Side-chain recognition between a minibinder and glycerate kinase

Target sequence (glycerate kinase, or possibly one domain of it): MFDDVMKKIADFLENTPKDIYEFSIWLEDTLVDDYDAMAAEQPRATYLLGQEVPDICASAEPGMKAEEVAEFKRQLKVEYDKALLFVV

Starting minibinder, 67 residues: MSEEEFERQIRKQRELLEEAKRIQEGRGDLEALDDVERRYEEFAAIGELDPKVLLELHRIIRRARHQ

This is the structural model for those sequences.
């Protein structure tokens, strides 16, 4: 579960769809619904994702401008990289 | 923090989650949502008391705001 979620985040950062709102909904839903399964595999990395990523997801709205998409991606990349440092 | 205080804070978070769920079901109004969000932010500022409850609260608040 954790590895699959991180792969999907990485794929999003590499090949960003035009509408990021659906991704933001999926990511927040995943962190809520799959938290226990993710934390069982990677307790600290999952905890770190849960701290900032929901707020990042909440900044996403339909029809965001390119500069807003870039900021969303920048913030998500920061949290992605932080989580990777604590993978066990 | 004492075990009693930690448990009290966890109960308060769970109570807030239940209140948020009632608003999500259409049993609250915008003023109630504003209050829930303010209390959520106070818990989030304290940090790490129950990350899963905080995640659920955040999702409910976000979804209610996007109607």
């Amino acid at each position: 579960m954790f590895d699959d979620v991180m792969k999907k985040i990485a794929d999003f950062l590499e090949n960003t769809p035009k509408d990021i709102y659906e991704f933001s909904i999926w990511l927040e839903d995943t962190l809520v619904d799959d938290y226990d399964a993710m934390a069982a595999e990677q307790p600290r990395a999952t905890y770190l994702l849960g701290q900032e990523v929901p707020d990042i997801c909440a900044s996403a709205e339909p029809g965001m401008k390119a500069e807003e998409v870039a900021e969303f991606k920048r913030q998500l990349k920061v949290e992605y990289d932080k989580a990777l440092l604590f993978v066990v | 923090m004492s075990e009693e205080e930690f448990e009290r804070q966890i109960r308060k978070q769970r109570e807030l989650l239940e209140e948020a769920k009632r608003i999500q079901e259409g049993r609250g109004d915008l003023e109630a949502l504003d209050d829930v969000e303010r209390r959520y932010e106070e818990f989030a500022a304290i940090g790490e008391l129950d990350p899963k409850v905080l995640l659920e609260l955040h999702r409910i608040i976000r979804r209610a705001r996007h109607q």

The site was a largely helical surface on which the target's acidic Glu28, Asp29, Asp33, Asp36 and Asp55 lay beside the less polar Val32, Tyr35, Tyr47, Gly50 and Pro54. The binder met it with helix 3 and the preceding loop. Every verdict on binding came from a computed assessment of a predicted structure, and nothing was measured. Each mutant was made from, and compared with, the best binder so far, called the template.

1. H58I replaced a helix 3 histidine that hydrogen-bonded to target Glu28 and Asp55 and rested against Pro54. Predicted affinity decreased sharply, and the mutant could not be placed reliably on the target. Isoleucine has neither a flat ring nor a side-chain hydrogen-bond donor, so it probably made a poor partner for a proline flanked by carboxylates. The template was kept.

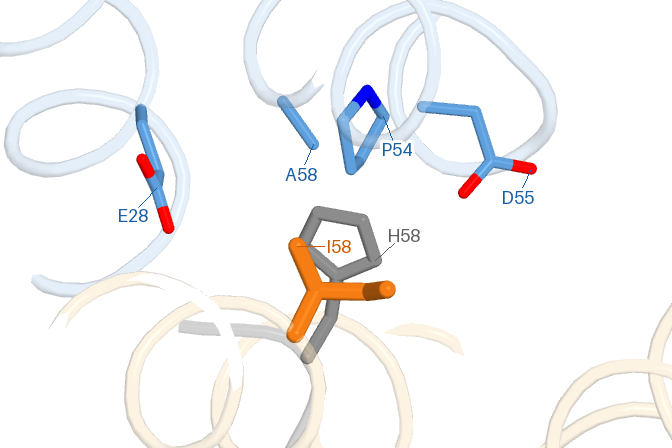
H58I beside target Glu28, Pro54, Asp55 and Ala58, with the old side chain in gray, the new one in orange and target residues in blue. These views use one predicted model apiece and draw its polar contacts as dashes; some don't hold up in repeat predictions, and the text doesn't count them.

2. R63Y exchanged a helix 3 arginine that formed a salt bridge with target Asp29. Predicted binding was essentially unchanged, and the edit was not adopted. The tyrosine hydrogen-bonded to the same aspartate and lay against target Ile25, while binder Arg62 gained a hydrogen bond to the backbone of target Ser24. These contacts appeared to make up for the lost ion pair.

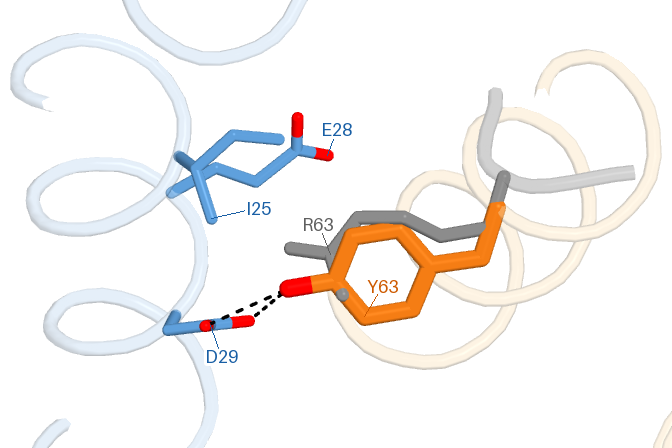
R63Y with target Ile25, Glu28 and Asp29.

3. Q13M altered a helix 1 glutamine that had no steady contact with the target. Predicted affinity increased, and this mutant became the template. The methionine made no lasting contact either, so the interface did not explain the gain. Its flexible, nonpolar side chain may have improved packing within the binder.

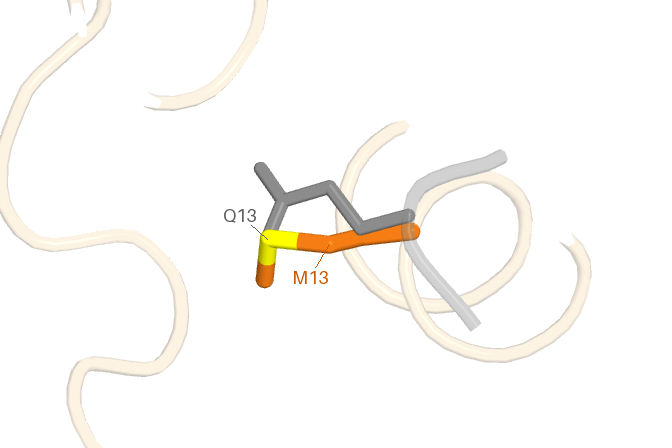
Q13M, with no target residue near enough to be drawn.

4. L30I+H58Y combined an edit in helix 2, off the interface, with replacement of the histidine that linked target Glu28, Pro54 and Asp55. The pair was predicted to be tolerated, without displacing the template. Binder Tyr58 retained the contact with Pro54 and the hydrogen bond to Asp55, but not the one to Glu28. Among other shifts, binder Lys52 left target Asp36 for the backbone of Val32 and Asp33. Tyrosine plausibly stood in for histidine because it also offers a ring bearing a hydrogen-bond donor.

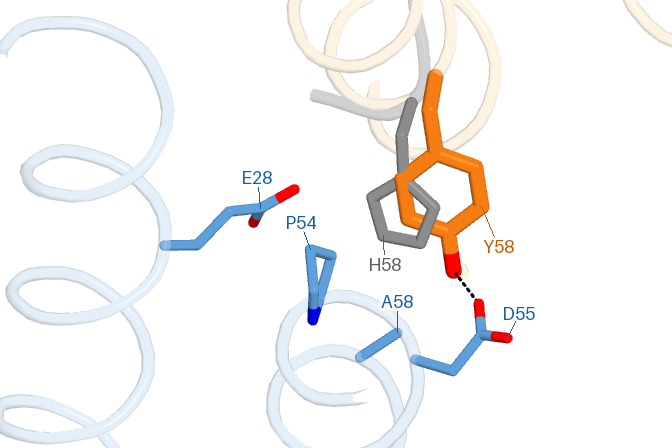
H58Y with target Glu28, Pro54, Asp55 and Ala58.

5. R59V+H66M changed two helix 3 residues. The arginine had lain across target Glu28 and Val32 and formed salt bridges with Asp29 and Asp33, while the histidine had hydrogen-bonded to target Glu61. By the model, the mutant was far less likely to bind, and it was discarded. No dependable bound arrangement emerged. Removing a long cation from an acidic cluster was a likely cause, although the two edits were not separated.

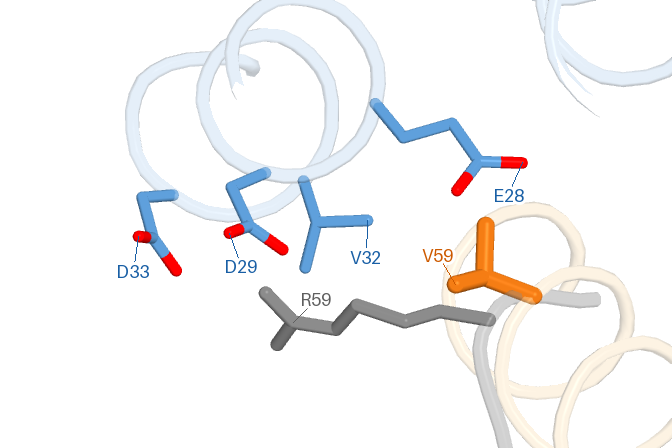
R59V with target Glu28, Asp29, Val32 and Asp33.

6. P51Y+R62M also fell in helix 3. The proline had touched target Tyr35 and Tyr47. The arginine had paired with target Glu28, hydrogen-bonded to Ser24 and the Cys57 backbone, and leaned on Cys57 and Ala58. Predicted binding was reduced, so the template stood. Binder Tyr51 kept both aromatic neighbours and added hydrogen bonds to target Gly50 and Gln51, whereas binder Met62 reached only target Ala58. Binder Lys52 and Leu55 also lost target Asp36 and Pro54, respectively. Loss of the arginine's polar network may have outweighed the new bonds, or the bulky tyrosine may have disturbed its neighbours.

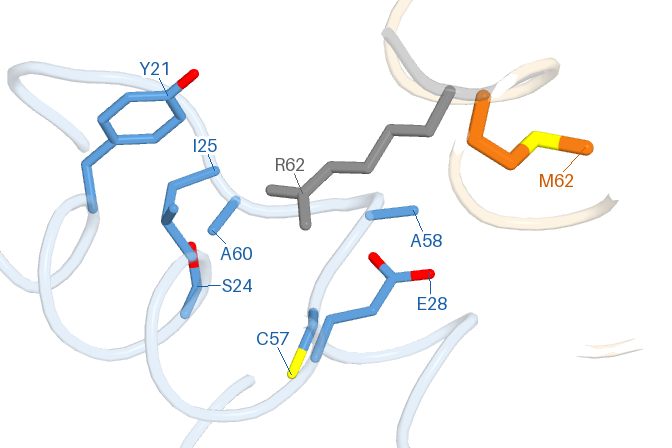
R62M with target residues including Ser24, Glu28, Cys57 and Ala58.

7. I10L swapped isomers at a helix 1 position with no persistent target contact. Predicted affinity stayed about level, and the template was retained. The leucine likewise remained off the interface. Binder Glu56 now touched target Val32, to no evident benefit.

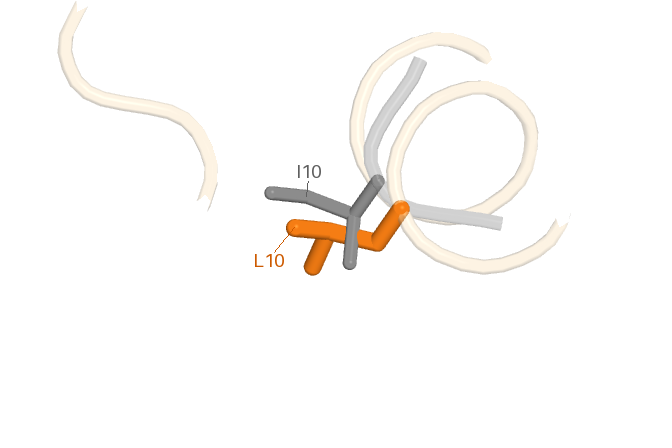
I10L, with no target residue within drawing distance.

8. L17I+H58R changed a noncontacting leucine in helix 1 and the histidine bonded to target Glu28 and Asp55. The combination was predicted to be highly damaging and was dropped. Binder Arg58 formed a salt bridge with target Asp55 and touched Pro54, but made no bond to Glu28, and binder Arg62 lost its packing against target Cys57. Complementary charge was apparently not enough. Arginine may have fitted less well than a compact ring, though an effect of L17I on the fold could not be excluded.

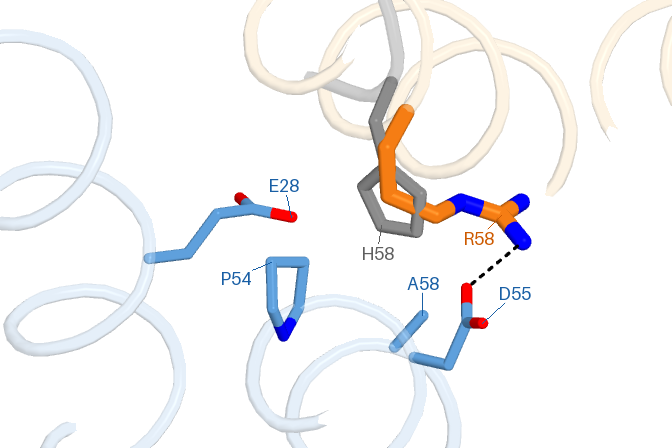
H58R with target Glu28, Pro54, Asp55 and Ala58.

9. E48R reversed the charge of a loop glutamate that, in this template, paired with target Arg44 and lay against Tyr47. Predicted binding was greatly reduced, and the glutamate stayed. The new arginine found no steady partner. Binder Arg8 and Lys12 gained salt bridges to target Glu52 and Asp55, but binder Leu55 lost target Tyr35 and Gly50, and binder His58 lost target Glu28. Repulsion from target Arg44 may have shifted the binder away from its central contacts.

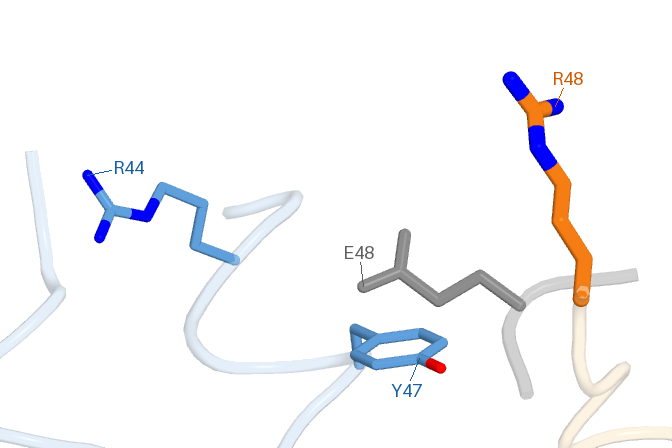
E48R with target Arg44 and Tyr47.

10. I60A shortened a helix 3 side chain that made no regular contact with the target. The model judged this mutant more likely to bind, and it became the template, carrying Q13M with it. The alanine also stayed clear of the target, but neighbouring binder Arg59 gained a backbone hydrogen bond to target Glu28 and packing against Asp29. A small, helix-favouring residue may have let helix 3 settle more closely on the site.

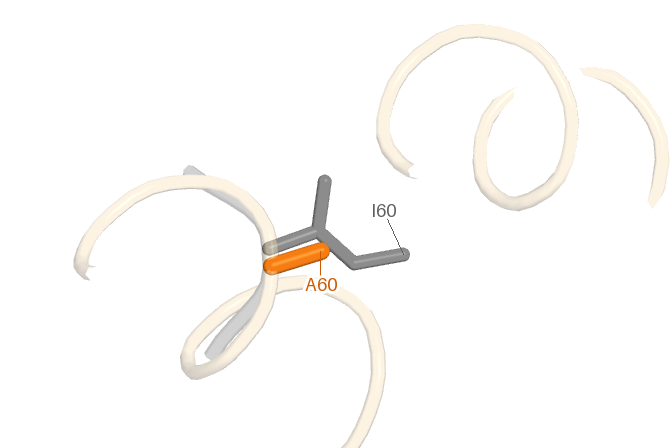
I60A, with no target residue close enough to show.

11. E41Y+L57I changed one residue in helix 2 and one in helix 3, neither in steady contact with the target. Predicted binding was improved, and both edits entered the template. Binder Tyr41 lay against target Asp55 and hydrogen-bonded to it, while binder Ile57 remained outside the interface. Replacing a negative charge with a hydrogen-bond donor near an aspartate offered a reasonable explanation, but neither edit was tested alone.

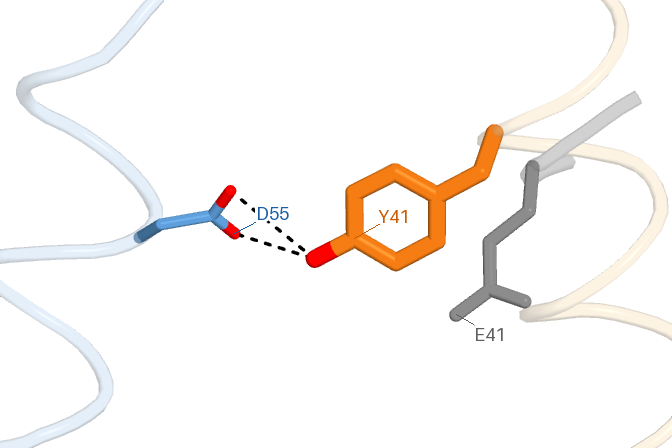
E41Y with target Asp55.

12. R59K substituted one cation for another where the arginine spanned target Glu28, Asp29, Val32 and Asp33. Predicted affinity decreased, and arginine was retained. Lysine preserved both salt bridges, the backbone hydrogen bond and the contact with target Val32, but no longer packed against Glu28 or Asp29. The broad guanidinium group therefore seemed to contribute shape as well as charge.

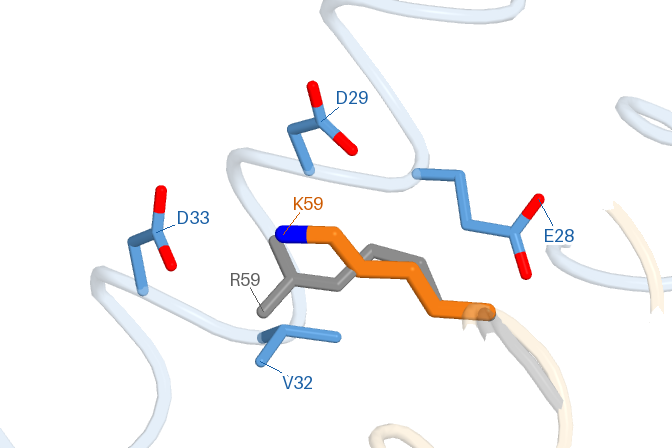
R59K with target Glu28, Asp29, Val32 and Asp33.

13. L55N+H58Y replaced a helix 3 leucine nestled among target Leu31, Tyr35, Gly50 and Pro54, along with the histidine between target Glu28 and Asp55. The mutant was much less likely to bind, by the model, and was set aside. Its position on the target could not be assigned with confidence. Because H58Y had been tolerated in mutant 4, suspicion fell on placing a polar amide in a nonpolar patch, although that comparison involved another template and partner edit.

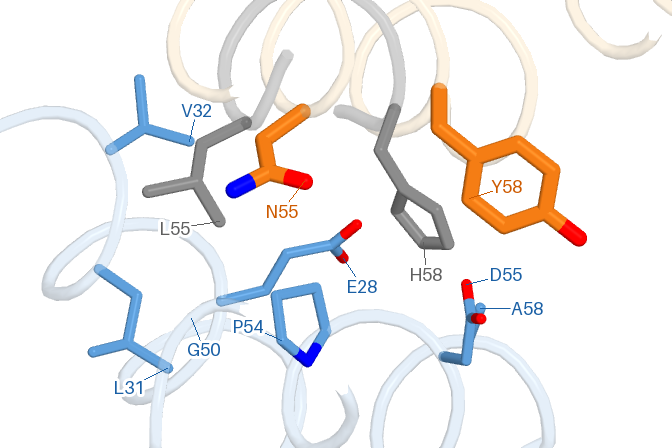
L55N+H58Y with target residues including Glu28, Leu31, Gly50, Pro54 and Asp55.

14. G47R put a long, charged side chain on a loop glycine that only grazed target Tyr47. The edit was predicted to be damaging and was not kept. Arginine made equally slight contact, so the interface gave no clear reason. The loop may have depended on the backbone freedom of glycine.

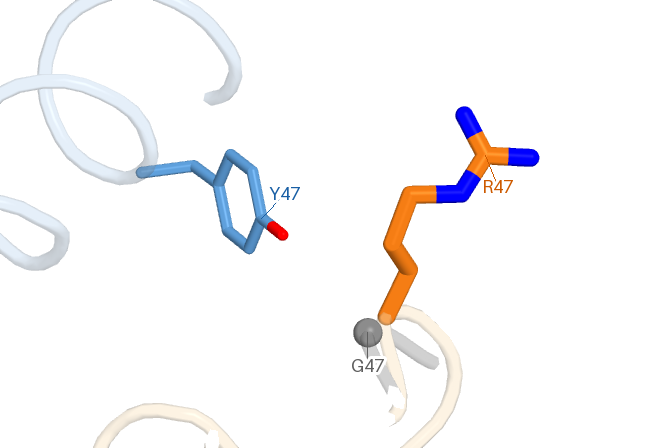
G47R with target Tyr47.

15. M13Q+G47R restored the original glutamine at a noncontacting helix 1 position and repeated the loop edit beside target Tyr47. Predicted affinity decreased steeply, leaving the template in place. Neither position changed its target contacts. The loss exceeded that from G47R alone, supporting the indirect benefit of binder Met13 suggested by mutant 3.

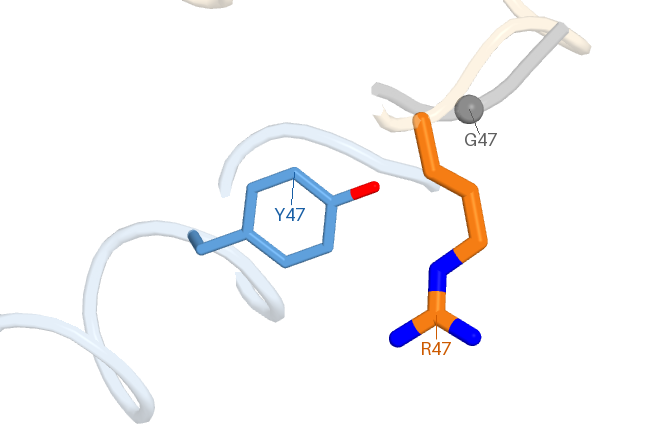
The G47R edit of M13Q+G47R, with target Tyr47.

16. H58V+R62Y removed the histidine that engaged target Glu28, Pro54 and Asp55 and the arginine that engaged target Ser24, Glu28, Cys57 and Ala58. Predicted binding was severely reduced, and the mutant was rejected. The model gave no trustworthy complex. Both side chains had made polar links to target Glu28, and losing them together probably undid the network around it, though their separate shares remained unknown.

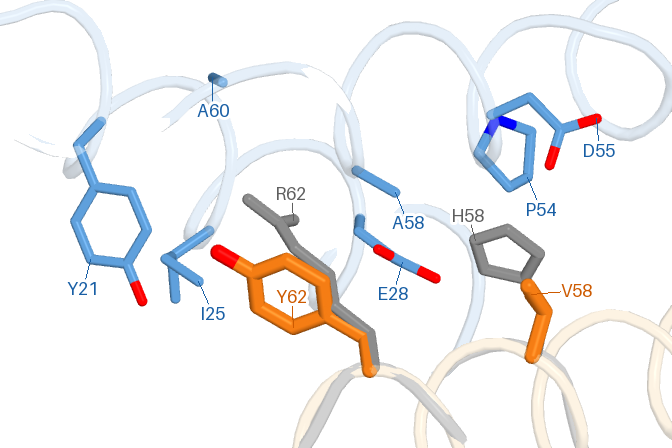
H58V+R62Y laid onto the template's pose, with target residues including Tyr21, Glu28, Pro54, Asp55 and Ala58.

The best design overall was mutant 11, carrying Q13M+E41Y+L57I+I60A. Its predicted affinity was far above that of the starting binder, and its interface was modelled with confidence.

Final sequence: MSEEEFERQIRKMRELLEEAKRIQEGRGDLEALDDVERRYYEFAAIGELDPKVLLEIHRAIRRARHQ

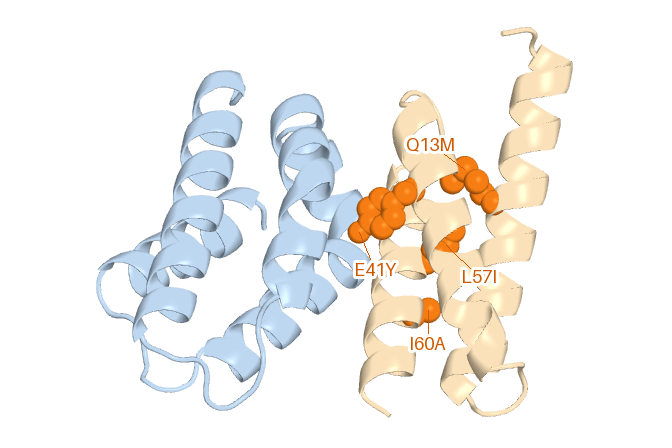
The final complex, with the target in pale blue, the binder in pale orange and side chains that differ from the start as orange spheres.

The predictions favoured a binder whose helix 3 matched this site in both shape and charge. Binder position 55 suited a nonpolar side chain, with leucine covering target Leu31, Tyr35, Gly50 and Pro54. Position 58 suited a hydrogen-bonding ring, histidine or possibly tyrosine, beside target Pro54 and Asp55. Arginine was preferred to lysine at 59, facing target Asp29 and Asp33, and was also favoured at 62, facing target Ser24 and Glu28. The evidence for 55 and 62 came only from paired edits. Position 63 accepted either arginine or tyrosine.

Around this core, the predictions favoured binder Met13 and Ala60, neither in steady contact with the target, and Tyr41 together with Ile57. They argued against aliphatic residues at 58, a small polar residue at 55, and removal of the arginines at 59 and 62. They also disfavoured arginine at loop positions 47 and 48, despite the acidic character of the site as a whole.